We start with the target: UPF0102 protein GX148_01630 from Clostridia, which may be shown here as only one domain of the full protein. The binder is a nanobody, a single antibody domain that usually grips its target with three loops, CDR1, CDR2 and CDR3. Every structure and every outcome discussed here is computed by a structure prediction model, and none has been tested at the bench. Residues are counted straight along each chain.

The target's sequence: MNNSTFGRAGEEKAAAFLKIKGYKIIAVNYSSSGGEIDIVAFKRGTLSFTEVKSRSGDGFGLPHEAVDQAKQAKIKKAADGFLREQAAENKIPVYSKLLKRNIYRRIKKRRFDIVEVHMTRNLEAEHINIIENAF

The nanobody we begin with: EVQLVESGGGLVQPGGSLRLSCAASGFTISSAIMAWFRQAPGKEREFVAESFRDDPTEYGASVVGRFTMSRDDSKNTVYLQMNSLRAEDTAVYYCAAFRLLSGGTLRSYWGQGTLVTVSS

Predicted complex (target, then binder):
């Protein structure tokens, strides 16, 4: 299994986790301003810029891995880019099933989160958790 | 205790239609992301469709416009209506469920699959 296949599987599991937790997925693998964001998600006014950390084997229960400061800066630049490019007037389109169309929701708060995904070798997720306000 | 049982596969001519069913037991489908995947011989498993609560149903690019997924919560069953079938749709079709259990475990469940063959 190559690294891009493993990382993609982790990102898919993280997206499933966020959906079940009530987030709407706005973007995946968003690139802007020299940085990348794994997942952009929205829930009740909060826009989460989420970094996915995948690991396998016996990493469960170890201290959470930090995102180094250089990576944090790139993510923050990409987040600023996202806001300029996709969030006119501090609003984003979110699909409303009741109205059967996109409606614009105001961004009240932005947050930089980490979703940790502990996977088996066959790409199943054993455990997923979110660290809100991770940086 | 969780089971997913697919049915409805078979042989169909190009341009034809087929409806797959997936009956779930051991959990309530309204609480899970339900999905269809397929795998043709020699190829990687491919996403086909997924449904979660009131979210819009999502489809793989190769099937959008031709396939329709639906849920019947009262029968704990999901369906895949496949129209305008092509030879390239020949595959084993798998029903999947993704459940977030207490304690943060995201568990995947898979059926045994049902074979769809599109051939003249």

What does the site look like? One part is a helix offering the target's Lys13, Ala16, Phe17, Lys19, Ile20 and Lys21, so greasy patches sit among positive charges. Beside it run strands with Lys24, Tyr95 and the stretch from Ala125 to Ile128, while loops add Asn2, Ser4, Thr5, Phe6, Lys97 and Glu124.

How does the starting nanobody meet this surface? In the model, binder Ile33 in CDR1 lies against Ala16, Lys19 and Ile20. In CDR2, Glu50 and Glu58 pair with Lys19, Asp54 with Lys97 and Asp55 with Lys24, while Phe52 covers Lys19 and Ile20. In CDR3, Leu100 and Leu106 supply greasy contact, and the stretch from Gly103 to Ser108 hydrogen-bonds along the target's strand. Now we alter it, always working from the best design so far.

What happens if two CDR3 residues change together, p.Gly103Pro + p.Ser108Leu? Predicted affinity decreases, and the best design so far stays as it is. Before the change, Gly103 makes a backbone hydrogen bond to the target's His127, and Ser108 hydrogen-bonds to Lys13 and Glu124. For the mutant, the model does not settle on a reliable placement, so no new contacts can be read. Proline is much stiffer than glycine, which may disturb the loop, but the pair cannot be divided.

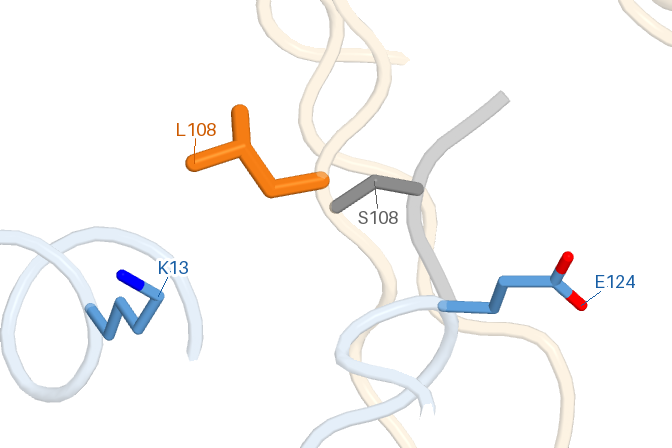
Close-up of p.Ser108Leu near the target's Lys13 and Glu124, with the old side chain gray, the new one orange and the target's residues blue. Only one of the repeated predictions is pictured each time, with dashes for its possible hydrogen bonds; only those that persist from model to model count as bonds in the text.

Can CDR2 give up a charge while CDR3 gains a long side chain, as in p.Asp54Ile + p.Gly104Met? The modelled interface neither improves nor deteriorates appreciably, so the mutant is not carried forward. Asp54 loses its salt bridge with the target's Lys97, though Ile54 makes a backbone hydrogen bond to the same residue. Met104 keeps the backbone pairing with Ile128 and adds contact with His127. Nearby, Gly103's backbone hydrogen bond moves from His127 to Lys21, and Thr105 loses its contacts with Glu126 while Leu106 gains a backbone one there. Perhaps these gains and losses roughly cancel.

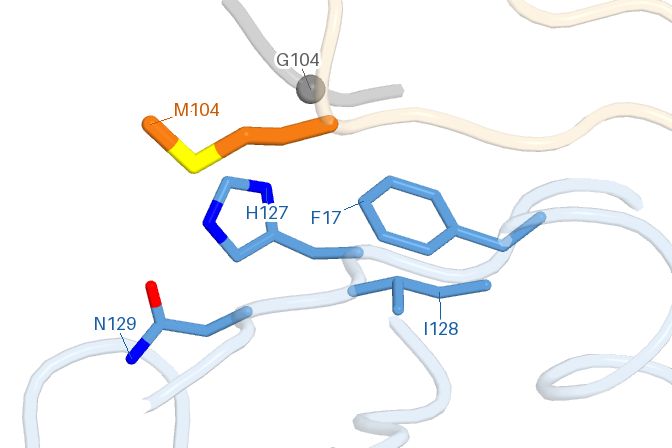
Close-up of p.Gly104Met, with the target's Phe17, His127, Ile128 and Asn129.

What if an acid in CDR2 becomes neutral and a CDR3 leucine becomes aromatic, p.Glu58Asn + p.Leu106Tyr? This mutant is much less likely to bind, by the model, and is dropped. Glu58 had paired with the target's Lys19, and Leu106 had rested on Lys13, Ala125 and Ile128. No trustworthy placement emerges afterward, so the fate of those contacts is unknown. Tyrosine is bulkier and more polar than leucine, and may suit that greasy spot poorly, but the loss of Glu58's charge could matter as well.

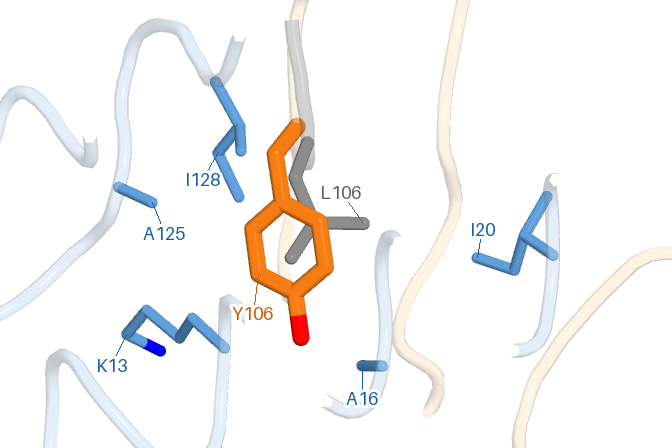
Close-up of p.Leu106Tyr, with the target's Lys13, Ala16, Ile20, Ala125 and Ile128.

Would larger rings serve better near the start of CDR3, with p.Phe98Trp + p.Leu100Tyr? Predicted affinity decreases sharply, and the best design so far is kept. Phe98 had only grazed the target's Lys13 and Ile20, whereas Leu100 had been in firm contact with Phe17, Ile20 and Lys21. Here too the model offers no dependable placement. Both new side chains are larger, so crowding is a reasonable inference, though not one that can be assigned to either change.

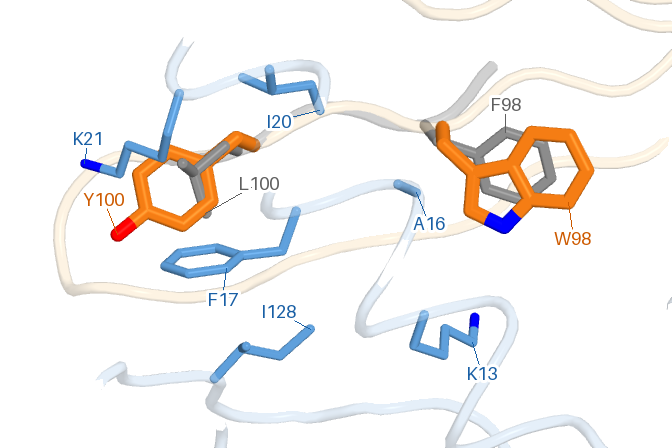
Close-up of p.Phe98Trp and p.Leu100Tyr, with the target's Lys13, Ala16, Phe17, Ile20, Lys21 and Ile128.

Next, a mild swap in CDR2 joins a drastic one in CDR3: what does p.Arg53Lys + p.Thr105Pro do? The modelled interface deteriorates, so the mutant goes no further. Arg53 had only a light touch on the target's Ile20, and Lys53 has no lasting contact. Thr105 had used its side chain to hydrogen-bond to the backbone of Glu126, while Pro105 merely brushes Glu126 and His127. Proline's side chain cannot form a hydrogen bond, which may account for part of the loss.

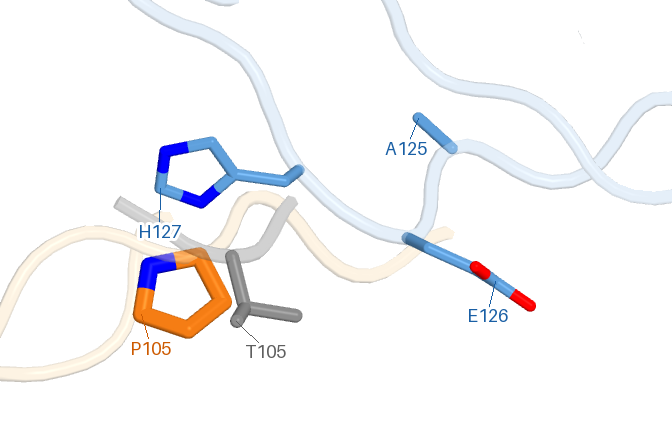
Close-up of p.Thr105Pro, with the target's Ala125, Glu126 and His127.

Does a positive charge in CDR1 matter if it sits away from the target, as in p.Ser30Arg? Predicted affinity hardly moves, and the change is not kept. Neither Ser30 nor Arg30 holds a steady contact with the target. With nothing gained or lost at the interface, a flat result is what we might expect.

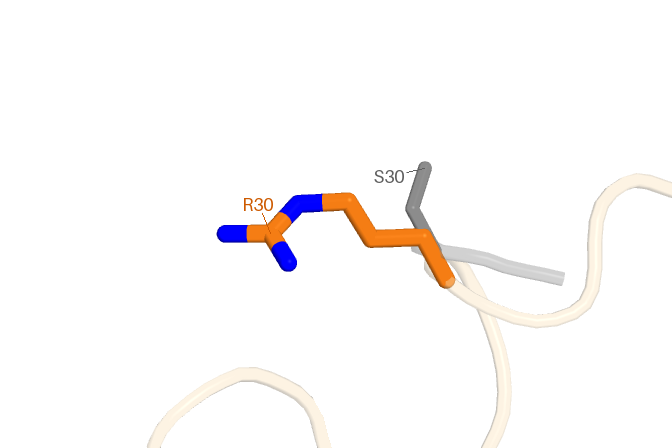
Close-up of p.Ser30Arg, where no target residue lies near enough to be drawn.

Now two CDR3 positions change again, but to different residues: what follows from p.Phe98Ile + p.Ser108Lys? Predicted affinity increases, and this mutant becomes the best design so far. Ile98 lightly touches the target's Ala16 and Ile20, where Phe98 had touched Lys13 and Ile20. Ser108's hydrogen bonds to Lys13 and Glu124 disappear, and Lys108 finds no steady partner. The listed contacts therefore do not explain the gain. The smaller isoleucine may simply fit better, but the two changes are not separated.

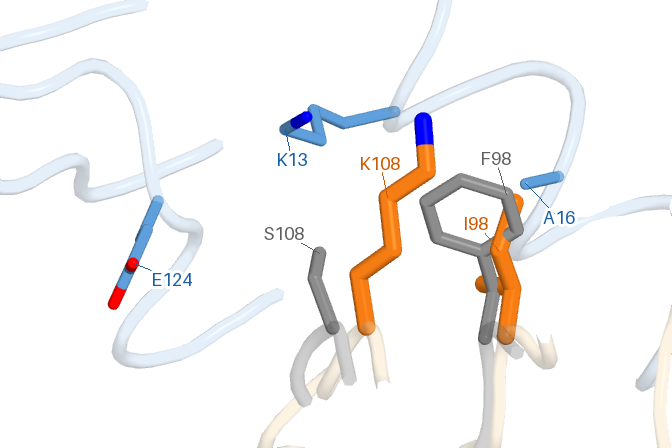
Close-up of p.Phe98Ile and p.Ser108Lys, with the target's Lys13, Ala16 and Glu124.

Can CDR2 lose both a proline and an acid, through p.Pro56Gly + p.Glu58Asn? The mutant is less likely to bind, by the model, and is set aside. Pro56 had lain against the target's Tyr95, and Gly56 only skims it. Glu58 had formed a salt bridge with Lys19, where Asn58 keeps just a light touch. Asparagine has no charge to offer a lysine, a likely contributor, although the thinner contact at position 56 may count too.

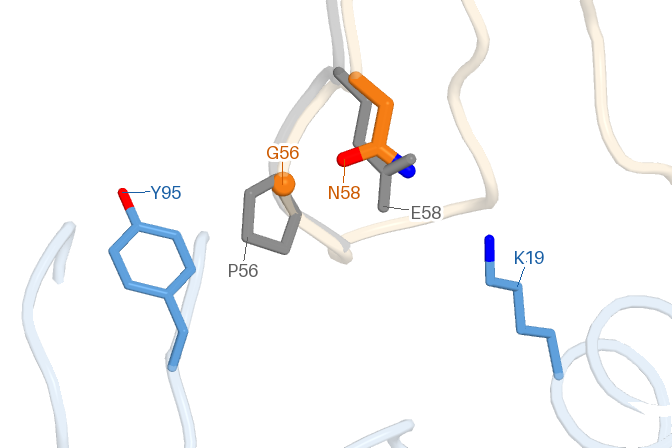
Close-up of p.Pro56Gly and p.Glu58Asn, with the target's Lys19 and Tyr95.

What if the CDR1 isoleucine is exchanged for the largest aromatic side chain, p.Ile33Trp? Predicted affinity decreases steeply, and the best design so far stands. Ile33 had nestled against the target's Ala16, Lys19 and Ile20. With Trp33, the model cannot place the binder with confidence. Since this is the only change, position 33 is clearly sensitive in the model, and tryptophan's size is the probable difficulty.

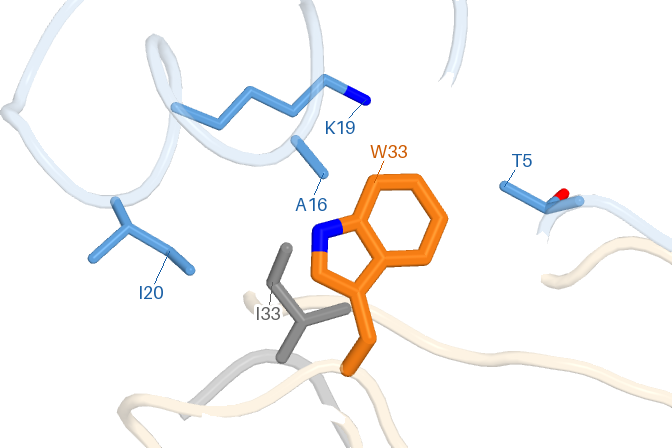
Close-up of p.Ile33Trp, with the target's Thr5, Ala16, Lys19 and Ile20.

Glycine 104 in CDR3 has no side chain to use, so what does a compact polar one do in p.Gly104Asn? The modelled interface improves, and the mutant becomes the best design so far. The backbone pairing with the target's Ile128 survives. Asn104 adds a side-chain hydrogen bond to the backbone of Ile128, another hydrogen bond to Lys21, and contact with Phe17. This is a single change, so the gain belongs to it, and the likely reason is that asparagine brings polar groups where glycine had none.

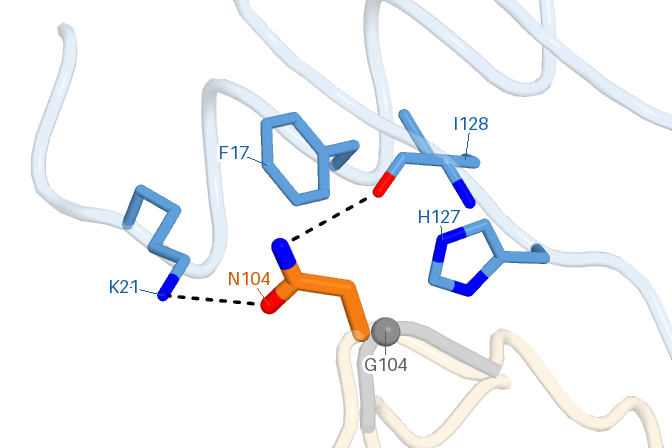
Close-up of p.Gly104Asn, with the target's Phe17, Lys21, His127 and Ile128.

If Lys21 is within reach, can a neighboring acid exploit it, as in p.Gly103Glu? Predicted affinity stays about level, so the change is not adopted. Glu103 does form a salt bridge with the target's Lys21, and its backbone hydrogen bond goes to Lys21 instead of His127. Binder Ala35 and Phe37 gain contact with Phe6, and Phe47 with Ser4, but Asn104 loses its contact with Phe17. The new charge pair may be offset by that loss, though the contacts alone do not settle it.

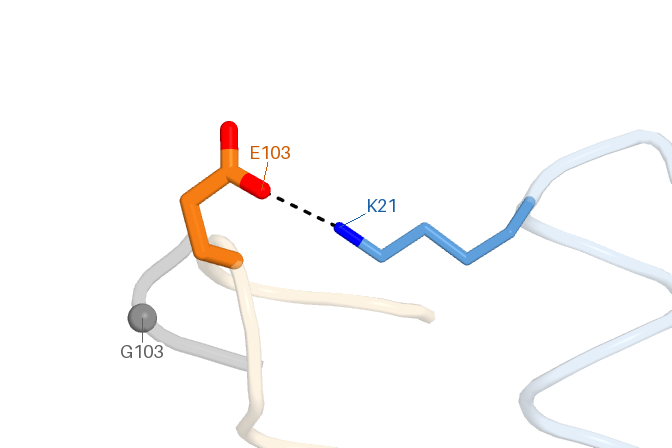
Close-up of p.Gly103Glu, with the target's Lys21.

What do we learn by putting glycine back in CDR3 while stiffening CDR2, p.Thr57Pro + p.Asn104Gly? Predicted affinity decreases, and the best design so far remains. Position 57 has no steady target contact before or after. Gly104 keeps only the backbone pairing with Ile128, without the contact with Phe17 or the side-chain hydrogen bonds. The loss of asparagine's polar groups fits the result, although Pro57 could also contribute.

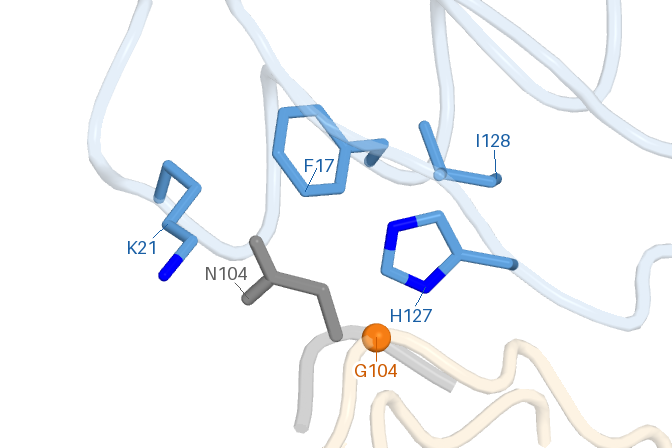
Close-up of p.Asn104Gly, with the target's Phe17, Lys21, His127 and Ile128.

Could a broad aromatic ring cover Lys97 better than a small acid, with p.Asp54Trp in CDR2? The model sees little difference, and the change is not carried forward. Asp54 lies against the target's Lys97, whereas Trp54 makes only slight contact with it. The edge of the interface may simply be forgiving here.

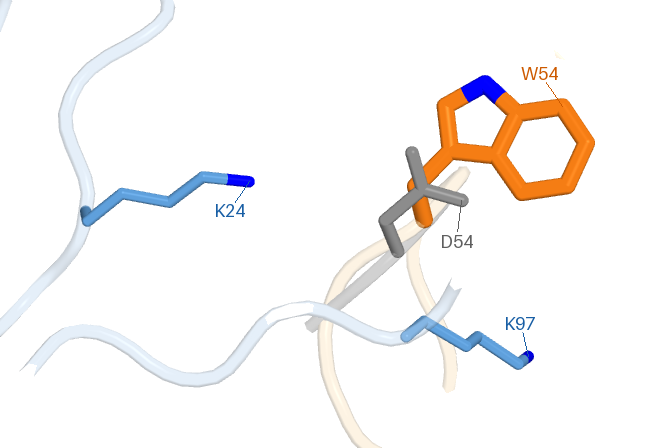
Close-up of p.Asp54Trp, with the target's Lys24 and Lys97.

What if arginine returns to CDR1 while position 108 goes back to serine, p.Ser30Arg + p.Lys108Ser? The mutant is more likely to bind, by the model, and becomes the best design so far. Arg30 still has no steady partner. Ser108 hydrogen-bonds to the target's Lys13 and pairs backbone to backbone with Glu124, where Lys108 had done neither. Ile33 also gains Thr5, and Ala35 and Phe37 gain Phe6. Removing a positive charge from near Lys13 may help, but the share due to each change stays open.

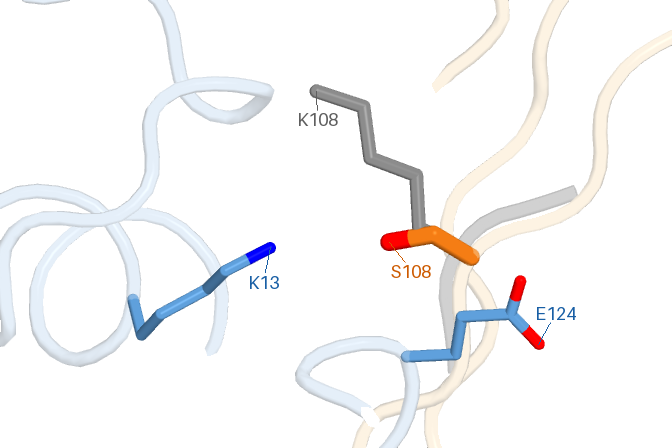
Close-up of p.Lys108Ser, with the target's Lys13 and Glu124.

Lys19 lies close to position 33, so can an acid there profit from it, as in p.Ile33Asp? Predicted affinity decreases dramatically, and the mutant is rejected. Asp33 does form a salt bridge with the target's Lys19 and stays against Phe6. It gives up contact with Thr5, Ala16 and Ile20. A charged side chain is a poor match for a largely greasy pocket, and one salt bridge apparently does not compensate.

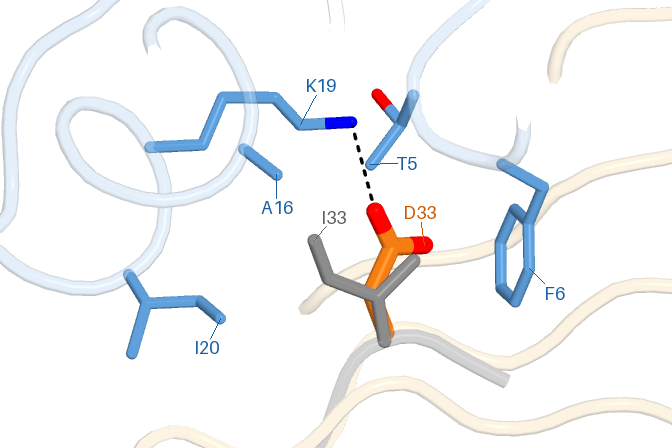
Close-up of p.Ile33Asp, with the target's Thr5, Phe6, Ala16, Lys19 and Ile20.

And if position 33 stays greasy but becomes aromatic, p.Ile33Phe? Predicted affinity is essentially unchanged, so isoleucine is retained. Phe33 touches the same target residues: Thr5, Phe6, Ala16, Lys19 and Ile20. Around it, the salt bridge to Lys19 passes from Glu50 to Asp55, Ile98 loses Ala16, and Leu100 loses Lys21. Keeping a greasy side chain probably preserves most of what matters here.

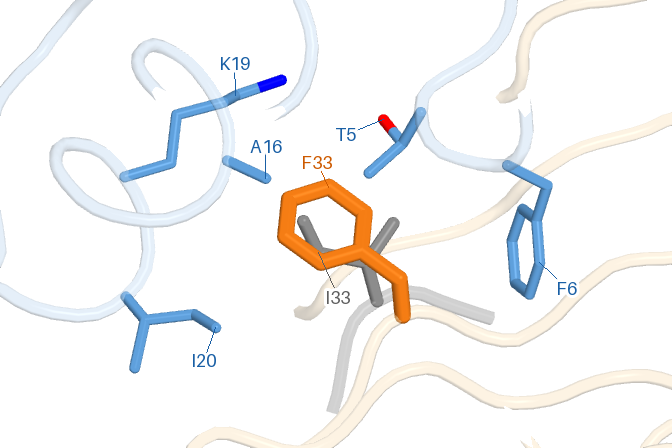
Close-up of p.Ile33Phe, with the target's Thr5, Phe6, Ala16, Lys19 and Ile20.

Finally for CDR3's Leu100, can an acid replace it while CDR2 gains a ring, p.Asp54Tyr + p.Leu100Asp? The modelled interface deteriorates severely, and the best design so far is unchanged. Tyr54 still lies against the target's Lys97. Asp100 gains a salt bridge with Lys21 and keeps Ile20, but loses Phe17, while Leu106 loses Lys13. Placing a charge among greasy neighbors is the likelier problem, though the two changes come together.

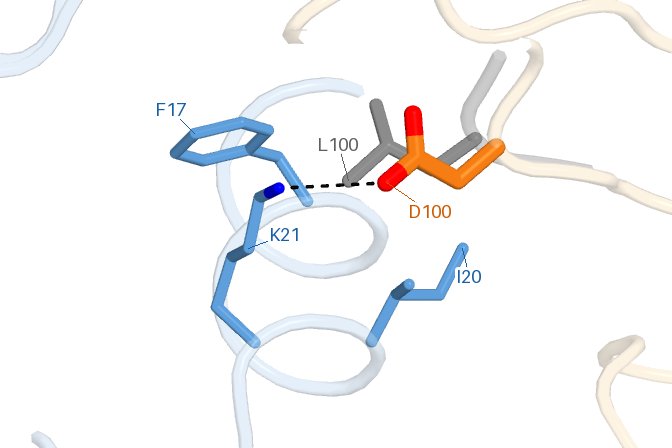
Close-up of p.Leu100Asp, with the target's Phe17, Ile20 and Lys21.

So where do we end? The overall best carries p.Ser30Arg + p.Phe98Ile + p.Gly104Asn relative to the start, with serine restored at 108, and its predicted affinity is far higher than the starting design's.

The final sequence: EVQLVESGGGLVQPGGSLRLSCAASGFTIRSAIMAWFRQAPGKEREFVAESFRDDPTEYGASVVGRFTMSRDDSKNTVYLQMNSLRAEDTAVYYCAAIRLLSGNTLRSYWGQGTLVTVSS

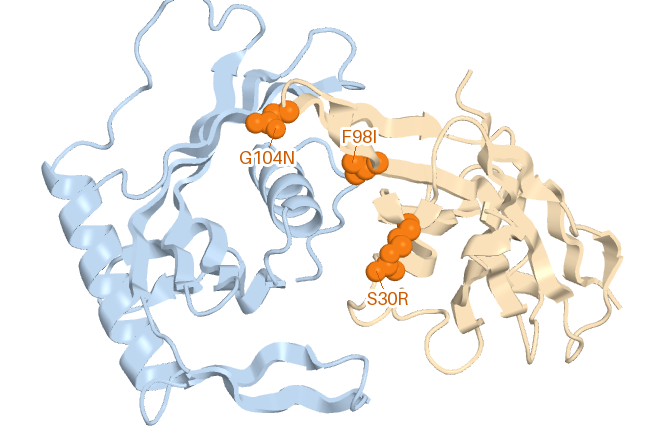
The whole final complex, with the target pale blue, the binder pale orange and the side chains that differ from the start shown as orange spheres.

What, then, does this target want from a binder? The predictions favor a greasy center with polar and acidic contacts around it. Position 33 needs a greasy side chain of moderate size: isoleucine and phenylalanine serve about equally, while tryptophan and aspartate each fail badly on their own. Leucine is the safest choice at 100, facing Phe17, Ile20 and Lys21, since tyrosine and aspartate both appear in much weaker mutants, each alongside another change. Leucine at 106 also looks worth keeping, on thinner evidence.

At 104, asparagine is the clearest gain, adding side-chain contacts while the backbone keeps its hold on Ile128. Nearby, proline at 103 or 105 is best avoided, though both were tried only in pairs; glutamate at 103 is tolerated without benefit. Serine at 108 makes good use of Lys13 and Glu124, but lysine there also appeared in an improved pair, so its value is less certain. The same caution applies to isoleucine at 98 and arginine at 30.

The target's lysines invite acids at the rim. Glu50 and Asp55 make such pairs in the final model but were never changed, and replacing Glu58 with asparagine accompanied a loss both times. Position 54 is more forgiving. The broader lesson is that a new salt bridge does not guarantee a gain: at 33 and 100, the predictions favor keeping greasy contact over reaching for a nearby lysine.